Q: The target is Sigma-70 region 2 from Streptococcus: MSANRDDYYKKEYERIVNRFIWNISIYGSMSDCYDACYQEAVDEIEKLYEKAYGSEDITSGLRNWALNTIKRYYLMNKKKVSEWVS

The starting design is a 90-residue minibinder: PTEEEKKILKEIEKKKAERRALFKELKKRFKARSKELDDVFEENSKYDLTDEQIQEKFLEFLKKVDPKAEKMLKRYLELGKEIDELRKKL

How does it sit on the target?

A: All the structures and outcomes here are computed predictions, with no assay behind them. The binder's first helix runs from target Met30 and Asp32, past Tyr27, to Arg19 and Trp22. Its second helix meets target Trp22, Ser25 and Ile26, and its third reaches target Ile26, Tyr27 and Trp84. Each trial alters the best design so far, called the parent, and is compared with it.

Q: The first trial is D84F, at a helix 3 aspartate resting against target Trp84. What happens?

A: The modelled interface is essentially unchanged, so the parent stays. Phe84 touches the same tryptophan, and an aromatic ring seems to add little there.

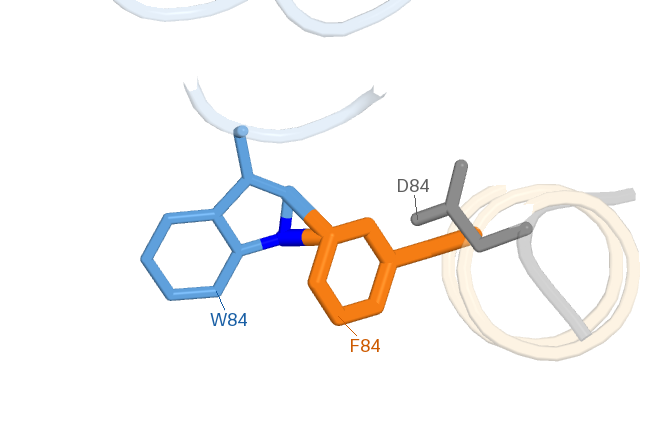
D84F beside target Trp84, with the old side chain gray, the new one orange and target residues blue. Throughout, dashed lines are the polar contacts of just the one model drawn; some don't hold up in repeat predictions, and the text doesn't count them.

Q: What about R19F with F23I in helix 1? Binder Arg19 hydrogen-bonds to target Ser29 and touches Met30, while binder Phe23 lies against target Tyr27, Cys33, Ala36 and Cys37.

A: The modelled interface deteriorates sharply, and the binder has no reliable placement. Isoleucine may fill the phenylalanine's hydrophobic patch poorly, though either change could contribute.

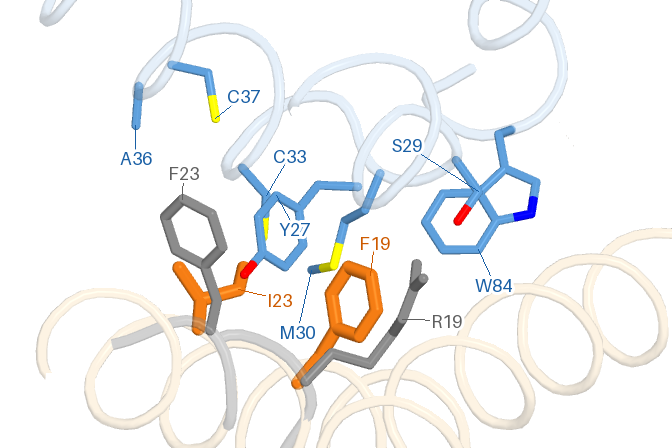
R19F and F23I overlaid on the parent's pose, near target Tyr27, Ser29, Met30 and Cys33.

Q: L73R replaces a helix 3 leucine that contacts target Ile26. How does it fare?

A: The modelled interface deteriorates, leaving the pose uncertain. A long, charged side chain probably suits the nonpolar surface of target Ile26 badly.

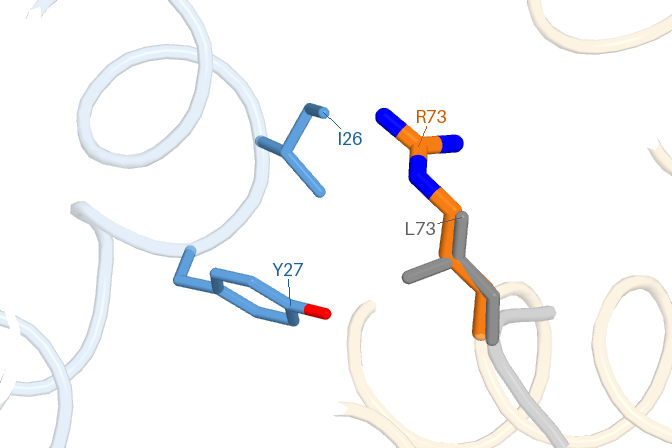
L73R overlaid on the parent's pose, beside target Ile26 and Tyr27.

Q: And Y76W with G80W in helix 3? Binder Tyr76 hydrogen-bonds to the backbone of target Tyr27 and leans on that residue and Cys33. Binder Gly80 just grazes target Trp84.

A: With this pair the modelled interface deteriorates. No dependable pose emerges, so crowding by two bulky tryptophans is only a plausible explanation.

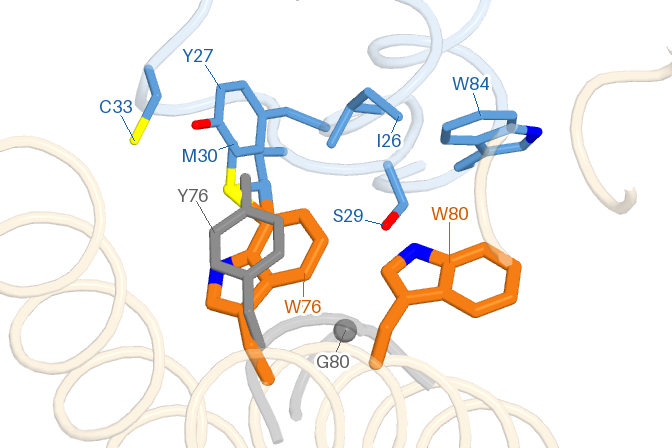
Y76W and G80W among target Tyr27, Cys33 and Trp84.

Q: F23Y alters the binder ring on the patch around target Cys33, and K27I replaces a helix 1 lysine salt-bridged to target Glu40. What follows?

A: A large deterioration of the modelled interface, with no trustworthy pose. Tyrosine may push a hydroxyl into nonpolar surroundings, and isoleucine cannot form the salt bridge, but their costs cannot be separated.

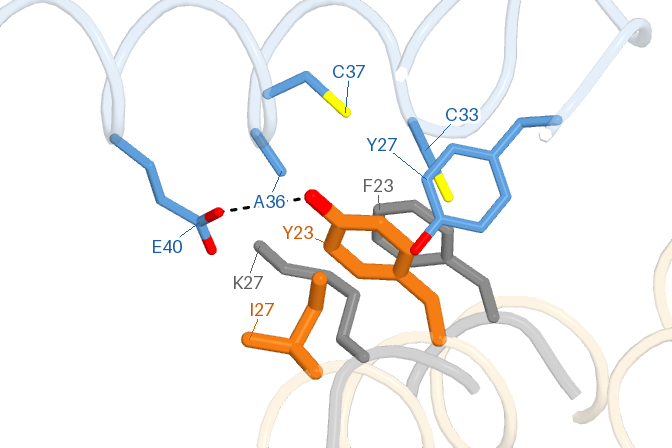
F23Y and K27I with target Tyr27, Cys33, Ala36, Cys37 and Glu40.

Q: How about D51H with F58V in helix 2? Binder Asp51 hydrogen-bonds to target Ser25 and pairs with target Lys80, and binder Phe58 touches target Ile26.

A: The modelled interface holds about level, and neither change is kept. His51 still touches target Ser25 and hydrogen-bonds to target Asn77, while Val58 contacts target Trp22 and Ile26. The new contacts may offset the lost ones.

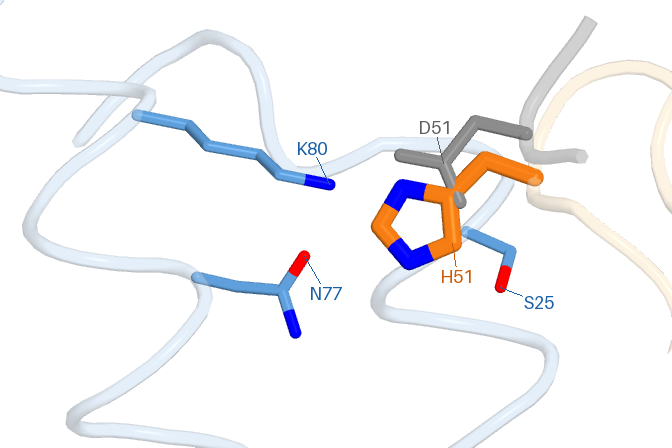
D51H near target Ser25, Asn77 and Lys80.

Q: Y76V comes with I83A. These replace the binder tyrosine against target Tyr27 and Cys33, and a helix 3 isoleucine against target Trp84. What is the result?

A: The modelled interface deteriorates severely, and the binder cannot be placed with confidence. Both side chains shrink, which probably strips packing from helix 3, and valine has no hydroxyl to offer the target backbone.

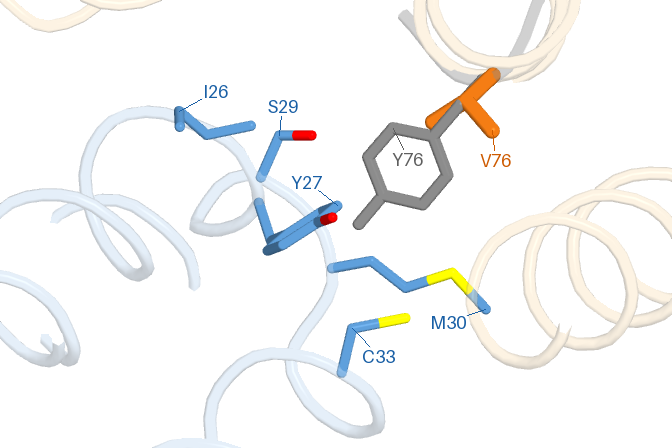
Y76V overlaid on the parent's pose, near target Ile26, Tyr27 and Cys33.

Q: What do D38W and S45W do in helix 1? Binder Asp38 touches target Arg15 and forms a salt bridge with target Arg19, while binder Ser45 skims target Asn18 and Trp22.

A: They make the modelled interface deteriorate greatly, and the pose becomes unclear. Losing a negative charge beside the target's arginines is a likely cost, and the added bulk may be another.

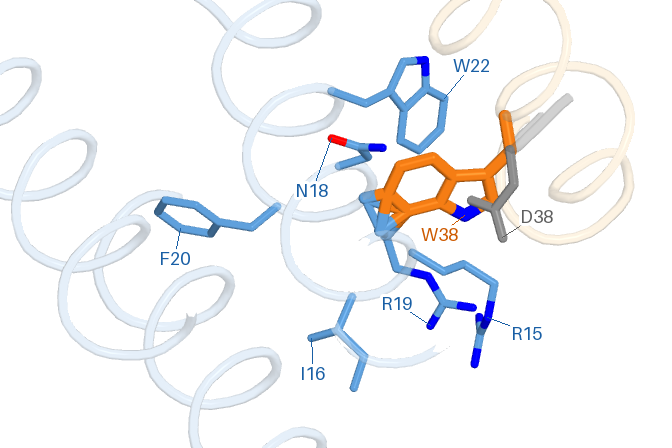
D38W near target Arg15, Asn18, Arg19 and Trp22.

Q: And F41I with D84K? Binder Phe41, in helix 1, lies on target Trp22 and Ile26, and binder Asp84 lies on target Trp84.

A: The modelled interface improves greatly, and this variant becomes the parent. Ile41 fits against target Asn18, Arg19 and Trp22, while Lys84 makes no consistent contact. Binder Ser34 gains a hydrogen bond to target Arg19 and binder Phe58 reaches target Trp22, although binder Leu73 eases off target Ile26. The smaller, branched isoleucine may let helix 1 settle better, but the trial does not isolate it.

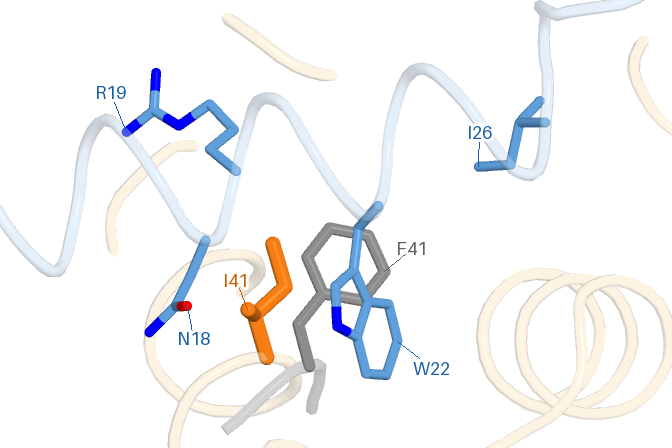
F41I with target Asn18, Arg19, Trp22 and Ile26.

Q: K16E replaces a helix 1 lysine lying on target Met30, and L73I replaces the leucine that now only brushes target Ile26. How do they compare?

A: There is no real shift in the modelled interface, so the parent stands. Glu16 still touches target Met30, and Ile73 meets target Tyr27. The methionine contact seems indifferent to charge, and position 73 appears to accept another nonpolar residue of the same size.

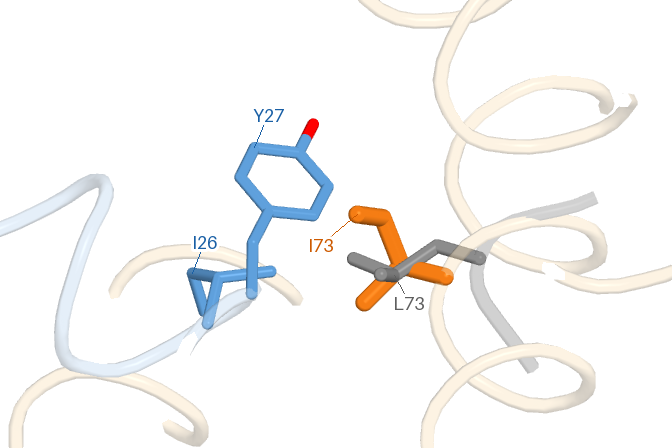
L73I beside target Ile26 and Tyr27.

Q: What comes of F58Q, at the helix 2 phenylalanine contacting target Trp22 and Ile26?

A: The modelled interface improves, and the change is carried forward. Gln58 hydrogen-bonds to target Trp22 while staying against Ile26, and binder Val40, Ile54 and Tyr76 gain packing. A slimmer, more flexible side chain may help its neighbours fit, so the hydrogen bond need not be the cause.

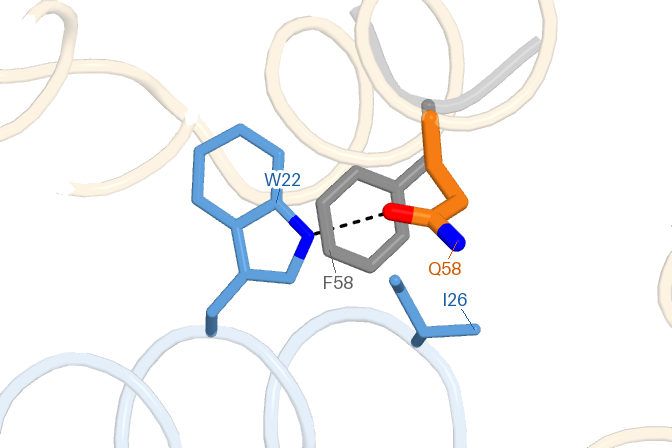
F58Q beside target Trp22 and Ile26.

Q: Now D38W is paired with L73A. In this parent, binder Asp38 forms salt bridges with target Arg15 and Arg19, and binder Leu73 lightly touches target Ile26 and Tyr27. What happens?

A: The modelled interface deteriorates steeply, without a credible pose. Both trials containing D38W fare similarly, which casts suspicion on replacing the aspartate, though neither tests that change alone.

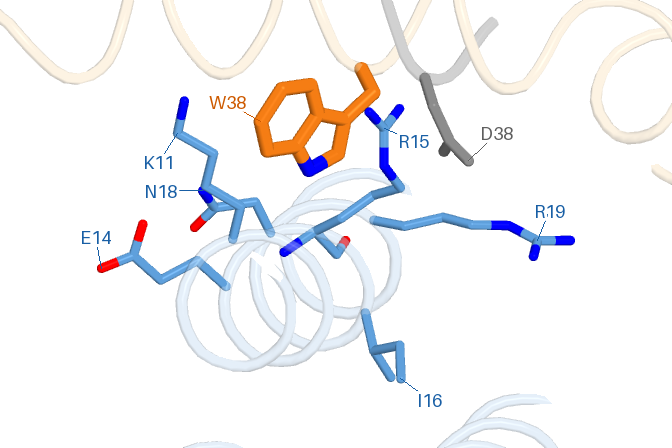
D38W among target Glu14, Arg15, Asn18 and Arg19.

Q: What about F30R, at a helix 1 phenylalanine that hardly reaches target Tyr27?

A: The modelled interface stays much the same, and the change is dropped. Arg30 touches target Asn23 and pairs with target Glu40, as does binder Lys31 with that glutamate. However, the salt bridges from binder Lys27 to target Glu40 and from binder Asp38 to target Arg15 disappear, suggesting an even trade.

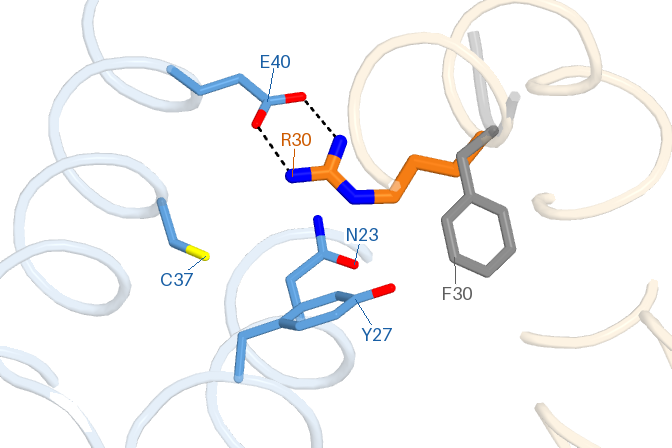
F30R near target Asn23, Tyr27, Cys37 and Glu40.

Q: A32P and I41F both fall in helix 1. Binder Ala32 has no lasting target contact, while Ile41 sits on target Asn18, Arg19 and Trp22. How does this go?

A: Here the modelled interface deteriorates heavily. Pro32 stays clear of the target, and Phe41 keeps only Trp22 among those partners. Proline tends to disrupt helices, and the returning ring may undo the isoleucine's fit, so both could be responsible.

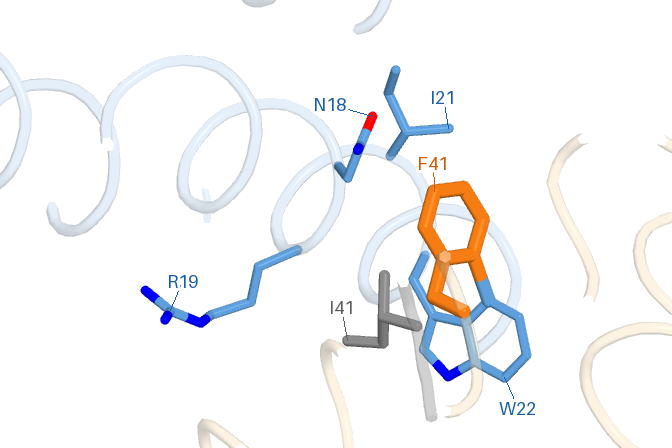
I41F with target Asn18, Arg19, Ile21 and Trp22.

Q: And F23L with K84V? Binder Phe23 covers target Tyr27, Cys33, Ala36 and Cys37, and in this parent binder Lys84 touches target Trp84.

A: The modelled interface deteriorates sharply. Val84 keeps the tryptophan contact, but Leu23 misses target Ala36 and Cys37. Binder Arg20 also loses its salt bridge to target Asp32, and binder Lys16 leaves target Met30. Leucine may be too small to anchor this stretch of helix 1.

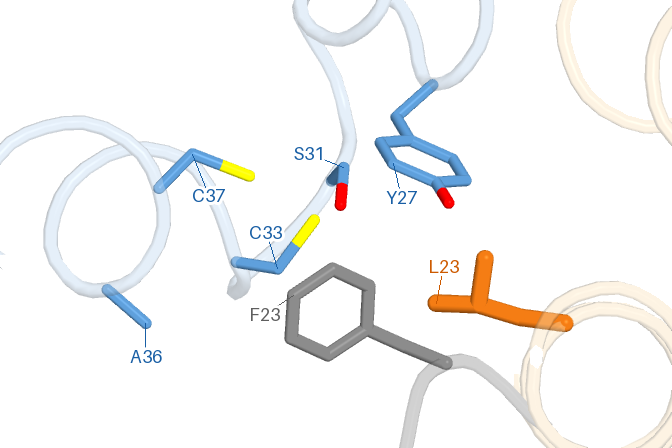
F23L against target Tyr27, Cys33, Ala36 and Cys37.

Q: F30E replaces the binder ring at the edge of target Tyr27, and I54K replaces a helix 2 isoleucine on target Trp22, Ser25 and Ile26. What is the outcome?

A: The modelled interface improves, and both changes join the parent. Glu30 forms a salt bridge with target Arg19 and hydrogen bonds with target Asn23 and Tyr27, which binder Lys27 now also contacts. Lys54 still lies along target Trp22 and Ser25 and adds a hydrogen bond to the serine. Both plausibly satisfy polar groups that the old side chains could not, though their shares are unknown.

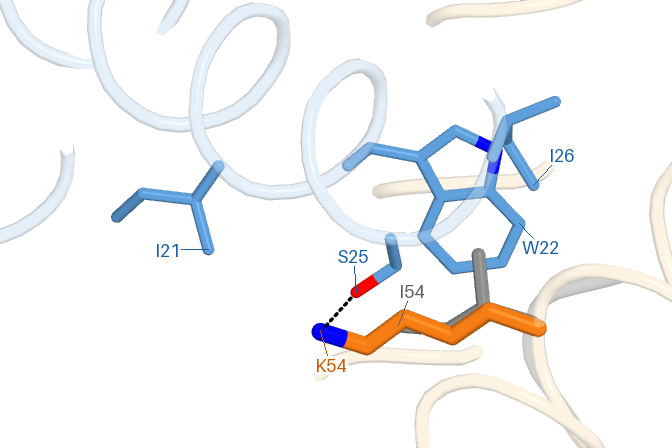
I54K near target Ile21, Trp22, Ser25 and Ile26.

Q: How about K31I with Q58L? Binder Lys31, in helix 1, has only a glancing contact with target Glu40, and binder Gln58 hydrogen-bonds to target Trp22 and touches Ile26.

A: They leave the modelled interface about where it is, and the parent stays. Ile31 has no stable partner, and Leu58 keeps target Ile26 without the hydrogen bond. That bond therefore looks dispensable in this setting.

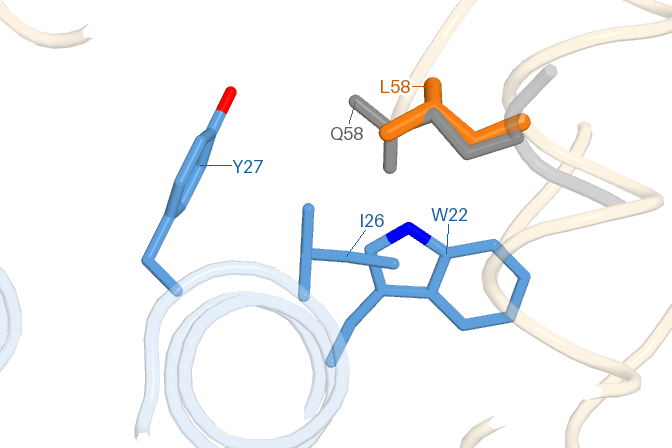
Q58L beside target Trp22, Ile26 and Tyr27.

Q: F23L is now combined with K57F. Binder Phe23 still spans target Tyr27, Cys33, Ala36 and Cys37, and Lys57, in helix 2, rests on target Trp22. What results?

A: The modelled interface deteriorates. Phe57 retains the tryptophan contact, while Leu23 again falls short of target Ala36 and Cys37. The repeated loss suggests that this patch favors the full phenyl ring, although F23L is never tried alone.

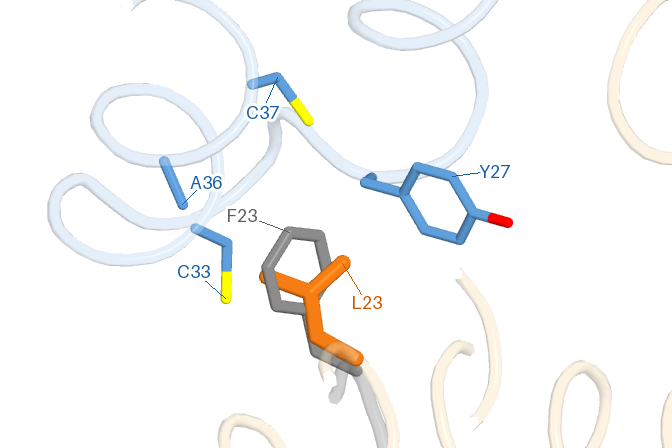
F23L with target Tyr27, Cys33, Ala36 and Cys37.

Q: And R19V with D51Q? Binder Arg19 hydrogen-bonds to target Ser29 and touches Met30, while binder Asp51 bonds to target Ser25 and pairs with target Lys80.

A: The modelled interface is little altered, and neither change is kept. Val19 still touches target Met30 and Gln51 target Ser25, but their polar links are gone. Those links may matter little, or a new hydrogen bond from binder Lys16 to the backbone of target Val85 may compensate.

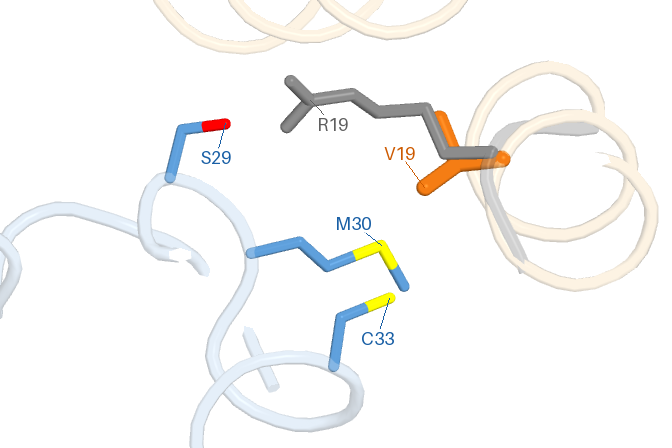
R19V near target Ser29, Met30 and Cys33.

Q: Which design comes out best overall?

A: The parent carrying F30E, F41I, I54K, F58Q and D84K. Its modelled interface is greatly improved over the start and is predicted with confidence. Its sequence is: PTEEEKKILKEIEKKKAERRALFKELKKREKARSKELDDVIEENSKYDLTDEQKQEKQLEFLKKVDPKAEKMLKRYLELGKEIKELRKKL

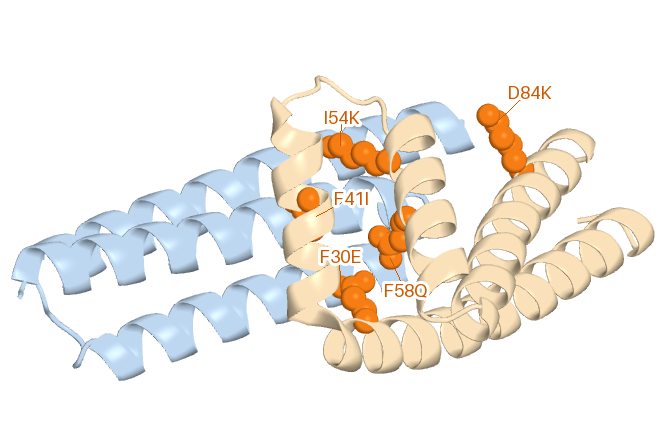
The whole final complex, with the target pale blue, the binder pale orange and the side chains that differ from the start as orange spheres.

Q: What does this target want from a binder?

A: The predictions favor well-fitted nonpolar contacts bordered by matching polar groups. Binder Phe23 covers the patch formed by target Tyr27, Cys33, Ala36 and Cys37, with binder Tyr76 bonding to the backbone alongside and an aliphatic residue at 73 near target Ile26. Acidic side chains at binder positions 30 and 38 meet target Arg19, and the latter also meets target Arg15. Around target Trp22, the favored set is a compact isoleucine at 41, a lysine at 54 that both packs and hydrogen-bonds, and glutamine or leucine at 58. Most of these preferences are inferred from paired changes.

Binder positions 16, 19, 51 and 84 appear more tolerant. The predictions argue against replacing Phe23 or Tyr76, trading Asp38 for tryptophan, putting arginine at 73, or placing proline within helix 1.